A nanobody against an ABM domain protein from Fusobacteriaceae

The surface this nanobody covers, on an ABM domain-containing protein from Fusobacteriaceae, is part helix and part strand, with hydrophobic side chains lying among charged ones. Every structure and binding effect described here is computed, not measured.

The target sequence: MILIIAKALVKDESLELFKREALELVKNSRGEDGCIEYSVYEDQEKSSVMTFVEKWEDRAAIEKHEGTEFFKEKIGRLISYSENIEITLNSEVL

The starting nanobody: DVQLQESGGGLVQAGGSLRLSCAASGSFKDFIFVGWWRQAPGKEREFVARILALSGRRLADSVKGRFTISIDSAENTLALQMNRLKPEDTAVYYCFAEFGVEYWGQGTQVTVSS

Backbone model:
Amino acid sequence: MILIIAKALVKDESLELFKREALELVKNSRGEDGCIEYSVYEDQEKSSVMTFVEKWEDRAAIEKHEGTEFFKEKIGRLISYSENIEITLNSEVL
Amino acid sequence: DVQLQESGGGLVQAGGSLRLSCAASGSFKDFIFVGWWRQAPGKEREFVARILALSGRRLADSVKGRFTISIDSAENTLALQMNRLKPEDTAVYYCFAEFGVEYWGQGTQVTVSS
Repeated sequence: MILIIAKALVKDESLELFKREALELVKNSRGEDGCIEYSVYEDQEKSSVMTFVEKWEDRAAIEKHEGTEFFKEKIGRLISYSENIEITLNSEVL
Repeated sequence: DVQLQESGGGLVQAGGSLRLSCAASGSFKDFIFVGWWRQAPGKEREFVARILALSGRRLADSVKGRFTISIDSAENTLALQMNRLKPEDTAVYYCFAEFGVEYWGQGTQVTVSS
């Protein structure tokens, strides 16, 4: 099981567009094989900071997800709406 | 239209190090993926390393712990630091970038002698 945390600093003027595209990405990603969780959260103090929380069964599921035309289209728009996006992949400590 | 140019290839003894660089005519921050692939003689091109959104780094299992991918936003260059090189790392190394379409460099030869 792999946890992905993606934190975007969204451009103020693009926040509404970011949220719309992010929700579509979340909805479609939840239906993909190997997707355990996929959600997006708004920072309660800095609304321009948006955080994705994803759990995947394995790296193969993540690779398939990132290789889809749907993902590439959505992430490309999210990148354009953001100053930066920081992404970490995390293993569960057992 | 984006042009990518690799540099830093050459001949090195096994156990040695090389650093590849890739310069782009456009800003790397605009791409979904930037990274490196390689092709050994008589083989298909294979994945080496990439960065998603200038942040999410991934390396092929065969190079983990030996190779490091990095990007210098100020210089707009993508780098591949290759340590503890093995003869199996001998290949032409290609810089690539993706945003809607894929862009590829001309390749730089890396040769690792025994």

Residues are numbered sequentially along each chain, without an antibody numbering scheme. At the outset, the binder's CDR1 lays Ile32 and Phe33 against the target's helical stretch around Lys72. In CDR2, Leu52, Ala53 and Ser55 cover the target's Phe71, Ile79, Glu86 and Ile87. The binder's Arg50, Arg58 and Glu98 form salt bridges with the target's Glu66, Glu63 and Lys72, respectively. Each mutant is built on the best design so far, which I call the reference.

Mutant 1 combines D30K in CDR1 with G100L in CDR3. Judged against the reference, its predicted hold on the target is far looser. Neither Asp30 nor Gly100 of the binder has a steady contact to lose, and the mutant cannot be placed with confidence, so contacts offer no explanation. The charge reversal or the loss of a flexible glycine might disturb a loop.

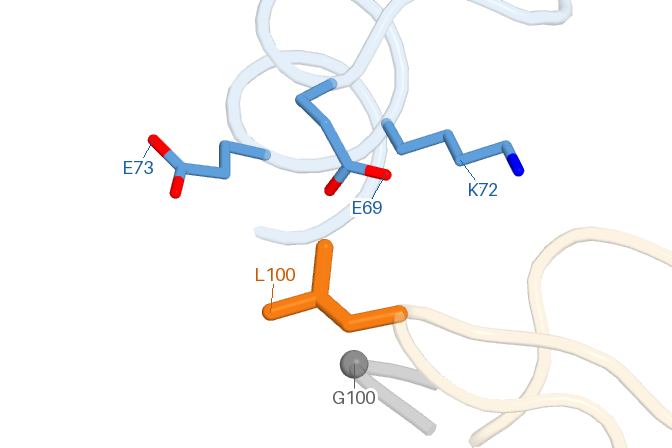
G100L beside the target's Glu69, Lys72 and Glu73, with the old side chain gray, the new one orange and target residues blue. Throughout, dashed lines are the polar contacts of just the one model drawn; the text goes by what most predictions agree on, which may be fewer bonds.

Mutant 2 carries F99N in CDR3. Its modelled bond with the target is stronger than the reference's. Neither the phenylalanine nor the smaller, polar asparagine touches the target steadily, so any benefit is presumably indirect, perhaps through the shape of the loop. This mutant becomes the reference.

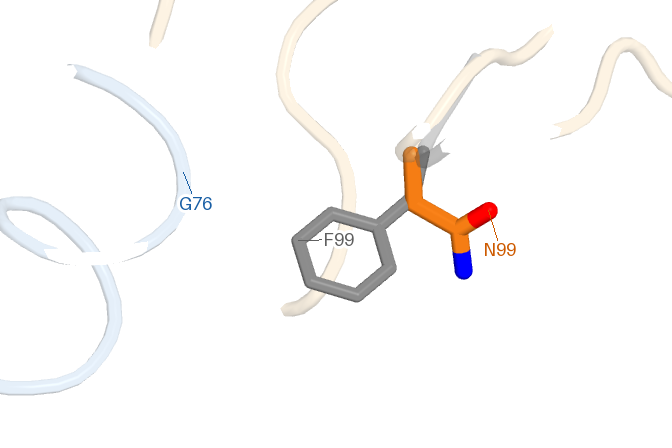
F99N with the target's Gly76.

Mutant 3 pairs F31K in CDR1 with G56S in CDR2. It seems from the prediction to bind more strongly than the reference. The binder's residue 31 only grazes the target's Ile79, before and after. Ser56, however, rests against the target's Ile87, which the glycine hardly reached. That added packing is a plausible source of the gain, though the changes are not tested separately. Both are carried forward.

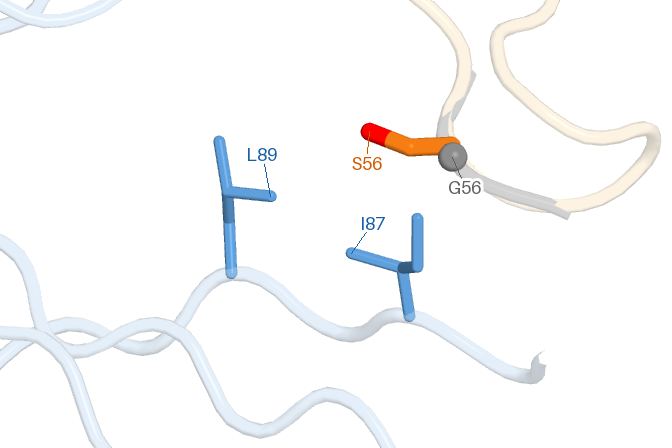
G56S with the target's Ile87 and Leu89.

Mutant 4 brings together R50H in CDR2 and G100L in CDR3. Against the reference, its computed hold is firmer. The binder's Arg50 gives up its salt bridge to the target's Glu66, and neither His50 nor Leu100 makes a steady contact. Meanwhile, the binder's Arg58 shifts its packing from the target's Glu63 to Leu89, and Ser55 stops packing on the target's Ile87 while keeping its hydrogen bond to that backbone. Arg58 now pairs with Glu66, so removing Arg50 may make room for a better arrangement, though neither change can be credited alone. Both stay in the new reference, showing that leucine is tolerated at binder position 100, at least in this background.

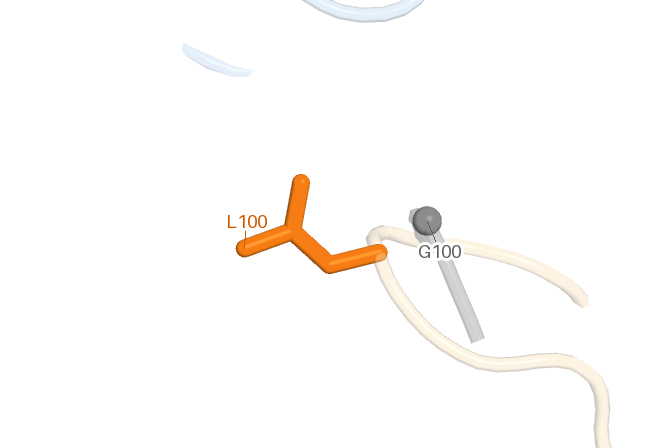
G100L, with no target residue close enough to be drawn.

Mutant 5 makes the single CDR2 change L52T. The predicted bond is much weaker than in the reference. The binder's Leu52 lies against the target's Phe71 and Ile87, spanning helix and strand, and with threonine no reliable pose emerges. A shorter, partly polar side chain probably cannot fill that hydrophobic space.

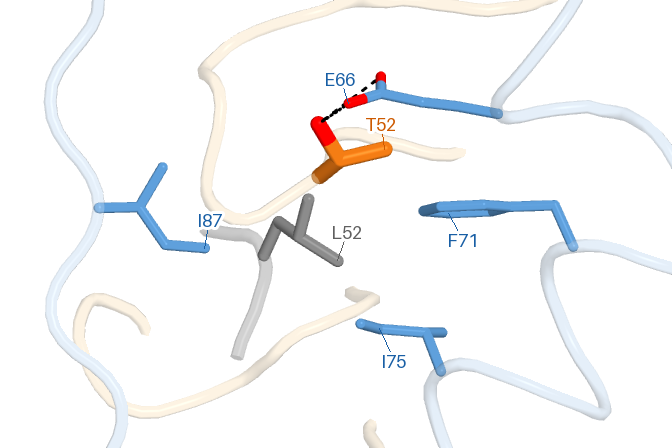
L52T with the target's Glu66, Phe71, Ile75 and Ile87.

Mutant 6 introduces S56D and R58D, both in CDR2. It appears in the model to bind far less strongly than the reference, and its position on the target is uncertain. In the reference, the binder's Ser56 meets the target's Ile87, while Arg58 pairs with Glu66 and leans on Leu89. The aspartates would bring negative charge to a patch that is already acidic and otherwise greasy, making repulsion a likely factor.

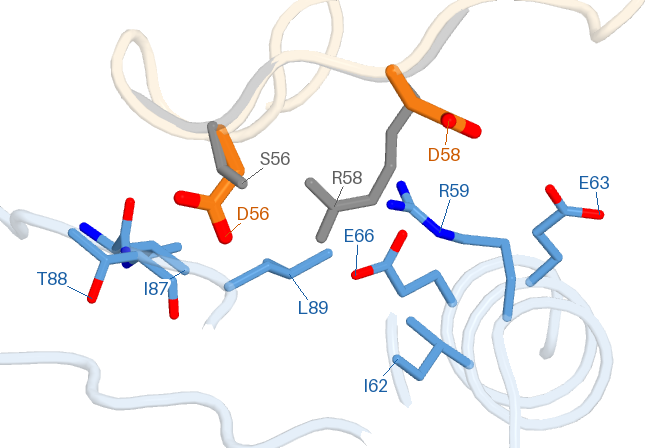
R58D and S56D overlaid on the earlier pose, near the target's Glu63, Glu66, Ile87 and Leu89.

Mutant 7 has A53L and S56I in CDR2. Compared with the reference, its expected grip is far looser, with no dependable binding mode. The binder's Ala53 and Ser56 sit against the target's Ile79 and Ile87, respectively. Larger hydrophobic residues might seem natural partners for isoleucines, but I suspect that one or both lack the room.

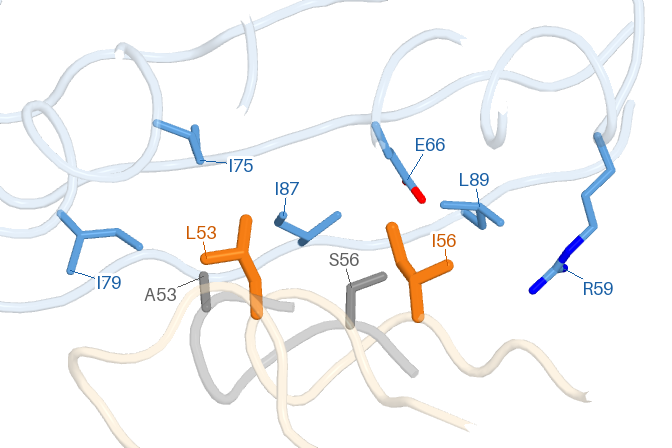
A53L and S56I near the target's Ile75, Ile79, Ile87 and Leu89.

Mutant 8 combines S55H and R58P in CDR2. Its computed bond with the target is much weaker than the reference's, and the complex is poorly defined. Histidine replaces the binder serine that hydrogen bonds to the backbone of the target's Ile87. Proline cannot reproduce the arginine's salt bridge to the target's Glu66, and it also constrains the binder's backbone. Either could account for the loss.

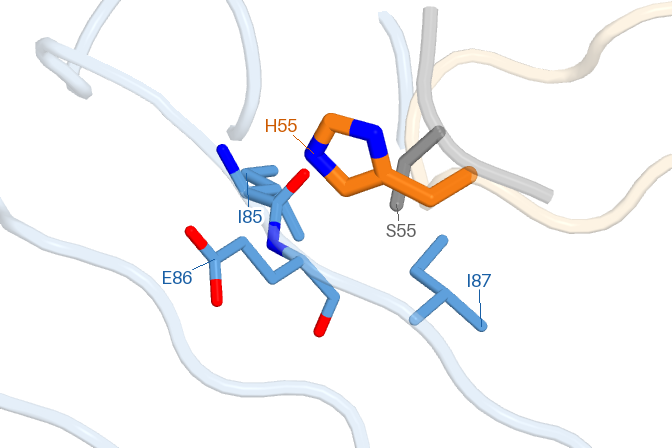
S55H overlaid on the earlier pose, with the target's Ile85, Glu86 and Ile87.

Mutant 9 pairs I32G in CDR1 with S56N in CDR2. The prediction suggests that it binds far less strongly than the reference, and yields no trustworthy pose. Glycine removes the binder side chain that covers the target's Lys72, Ile75 and Gly76, while asparagine puts a larger polar group beside the target's Ile87. Lost helix packing is an attractive explanation, but the pairing leaves it unproven.

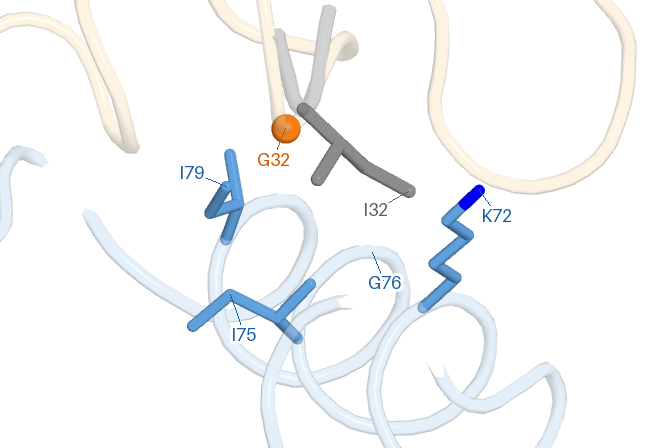
I32G with the target's Lys72, Ile75, Gly76 and Ile79.

Mutant 10 carries A53V alone. Judged against the reference, its modelled hold is far looser. The binder's Ala53 fits against the target's Ile79, whereas the valine mutant finds no convincing placement. Since even this modest enlargement is costly, the space looks tight, which would also fit the result with leucine in mutant 7.

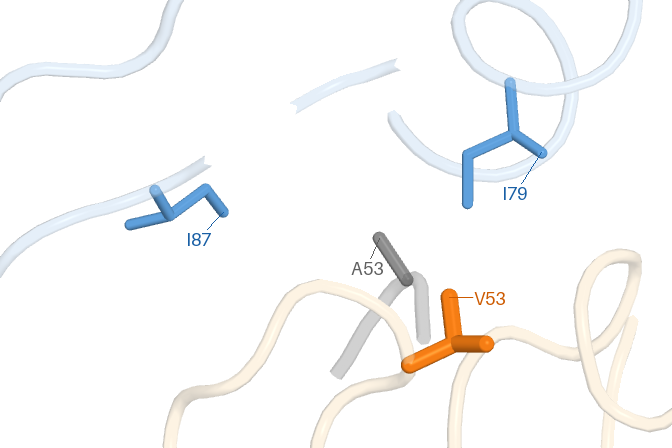
A53V with the target's Ile79 and Ile87.

Mutant 11 makes the CDR2 change S56T. The predicted bond is much weaker than in the reference. Yet the binder's Thr56 still packs against the target's Ile87 and adds a hydrogen bond to its backbone. The binder's Ser55 regains packing on Ile87, Leu100 reaches the target's Glu73, and Arg58 picks up a salt bridge with the target's Glu63 while leaving Leu89. These contacts do not readily explain so large a drop, although the extra methyl group may nudge the loop out of register.

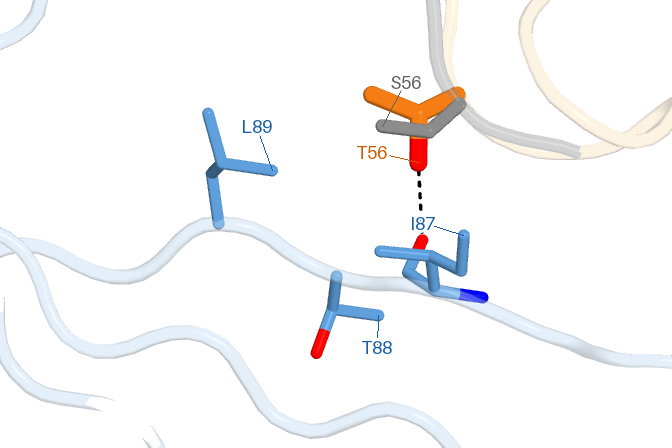
S56T with the target's Ile87, Thr88 and Leu89.

Mutant 12 joins K31G in CDR1 to L52N in CDR2. It seems, as computed, to bind far less strongly than the reference, and it does not settle into a clear pose. The binder's Lys31 only brushes the target's Ile79, but Leu52 is seated on the target's Phe71 and Ile87. Given the threonine result, a polar residue at binder position 52 is the likelier cause.

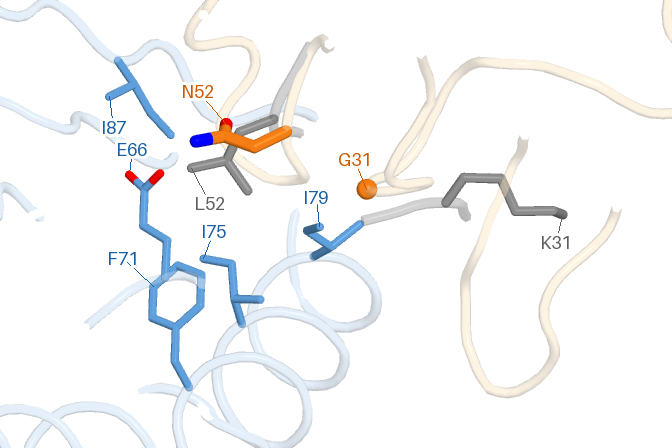
L52N and K31G overlaid on the earlier pose, near the target's Phe71, Ile75, Ile79 and Ile87.

Mutant 13 introduces F33Y in CDR1 and R58Y in CDR2. Beside the reference, its predicted grip is far looser. The binder's Phe33 packs against the target's Glu66 and Lys72, and Tyr33 trades this for a hydrogen bond to the Glu66 backbone. The binder's Tyr58 stays on the target's Leu89 but offers Glu66 a neutral hydrogen bond in place of a salt bridge. The new bonds apparently do not repay the lost packing and charge pairing.

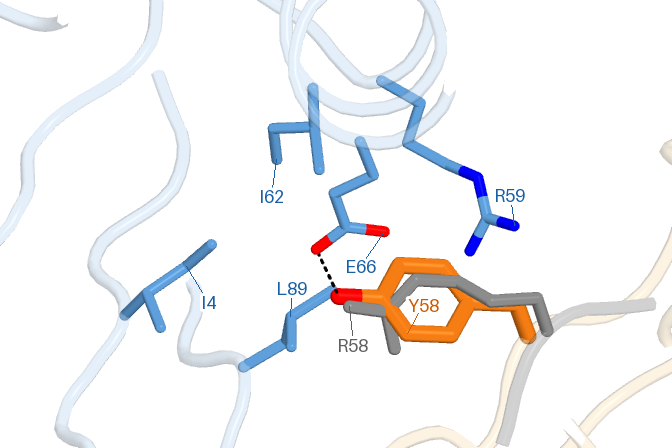
R58Y with the target's Arg59, Ile62, Glu66 and Leu89.

Mutant 14 has only S55V, in CDR2. Its modelled bond is much weaker than the reference's, with no well-defined complex. The binder's Ser55 hydrogen bonds to the backbone of the target's Ile87. Valine has no hydroxyl and is branched, so it probably both forfeits that bond and crowds the strand.

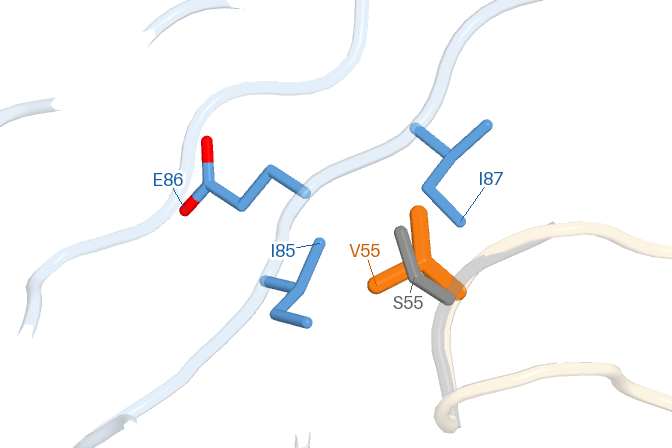
S55V overlaid on the earlier pose, with the target's Ile85, Glu86 and Ile87.

Mutant 15 combines F33L in CDR1 with S55V. It is expected to bind far less strongly than the reference, and its placement is unresolved. Leucine removes the binder ring that lies against the target's Glu66 and Lys72. Because S55V is so damaging by itself, we learn little about F33L except that it provides no rescue.

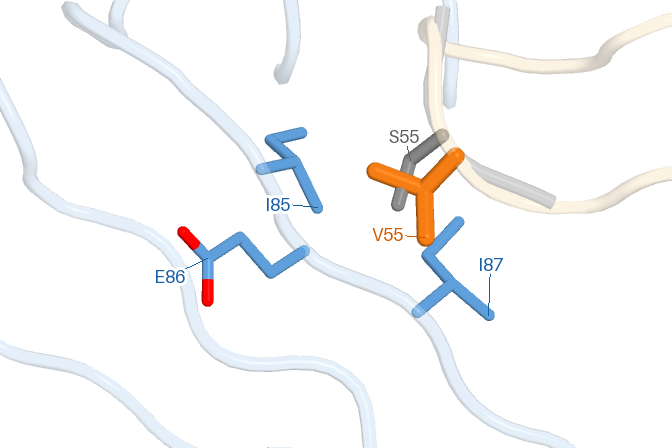
S55V overlaid on the earlier pose, beside the target's Ile85, Glu86 and Ile87.

Mutant 16 pairs L52M with S56R in CDR2. Judged against the reference, its computed hold is looser. The binder's Met52 keeps the target's Phe71 but exchanges Ile87 for Glu66. The binder's Arg56 packs on the target's Ile87 and Leu89 and takes over the Glu66 salt bridge, while Arg58 leaves Glu66 and Leu89 for the target's Glu63. Long, flexible side chains seem able to preserve an interface here, but the new arginine largely displaces existing contacts.

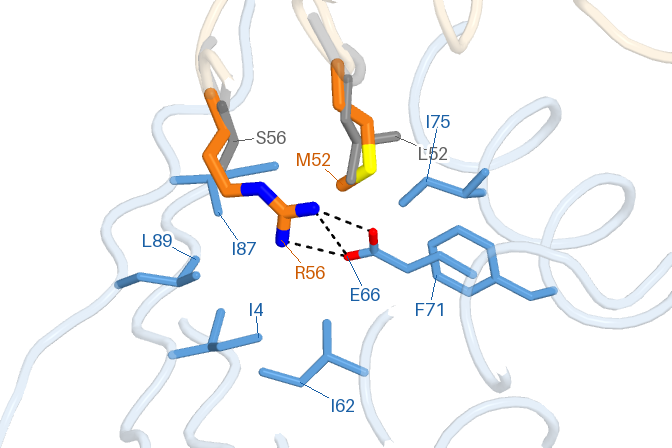
S56R and L52M near the target's Glu66, Phe71, Ile87 and Leu89.

Mutant 17 carries I32L in CDR1 and L52R in CDR2. The predicted bond is much weaker than in the reference, and no credible pose results. Leucine reshapes the binder side chain facing the target's Lys72, Ile75 and Gly76, while arginine brings charge to the target's Phe71 and Ile87. Burying that charge is probably the greater problem, although I32L is not tested alone.

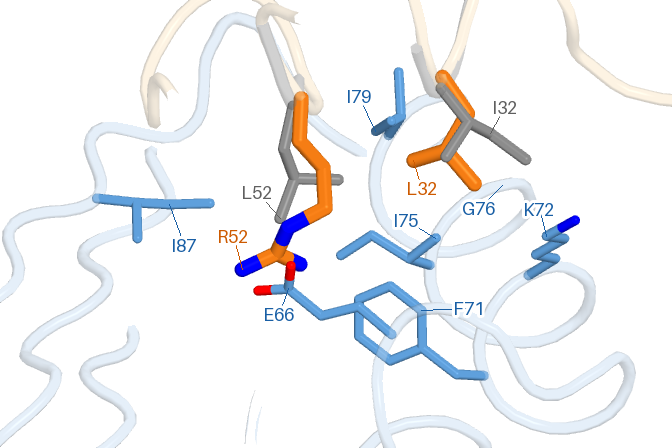
I32L and L52R overlaid on the earlier pose, near the target's Phe71, Lys72, Ile75, Gly76 and Ile87.

Mutant 18 makes the CDR2 change R58K. It appears from the model to bind far less strongly than the reference, and cannot be positioned reliably. Lysine keeps the positive charge, so charge alone seems insufficient. The reach and flat guanidinium group of the binder's Arg58 may be what let it engage the target's Glu66 and Leu89 together.

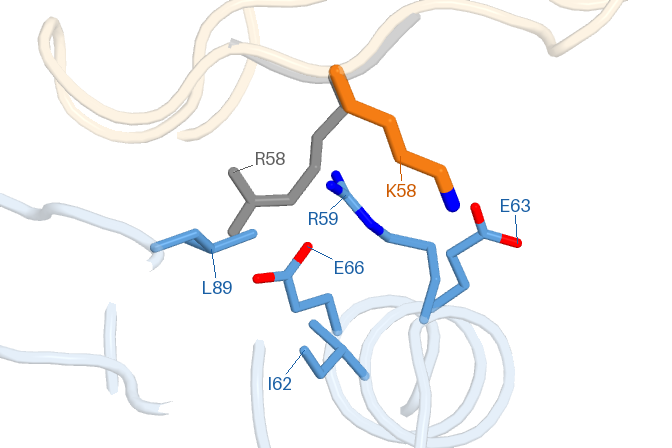
R58K overlaid on the earlier pose, with the target's Glu63, Glu66 and Leu89.

The best design overall is mutant 4, which carries F31K, R50H, G56S, F99N and G100L. It is predicted to bind far better than the starting nanobody, with a confidently modelled interface.

Its sequence: DVQLQESGGGLVQAGGSLRLSCAASGSFKDKIFVGWWRQAPGKEREFVAHILALSSRRLADSVKGRFTISIDSAENTLALQMNRLKPEDTAVYYCFAENLVEYWGQGTQVTVSS

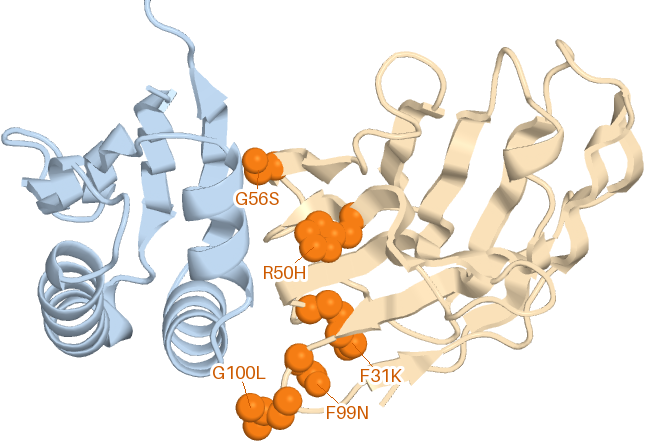
The final complex, with the target pale blue, the binder pale orange and side chains that differ from the start as orange spheres.

What this target wants, according to the predictions, is a close fit across helix and strand. They favor leucine at binder position 52 against the target's Phe71 and Ile87, and a small alanine at 53 against its Ile79. Along the strand they favor serines, at binder position 55 to hydrogen bond to the target's Ile87 backbone and at 56 to pack on the same residue. Arginine is preferred at binder position 58, serving the target's Glu66 and Leu89. The binder's Ile32 and Phe33 supply hydrophobic packing around the target's Lys72, though both are changed only in pairs, and the binder's Glu98, never varied, supplies the opposite charge.

The predictions argue against polar or charged residues at binder position 52, extra bulk at 53, 55 or 56, acidic groups facing the target's Glu66, and even lysine in place of the binder's Arg58. The computed gains come instead from the margins of the interface, at positions that make little contact or whose partner another residue can take over.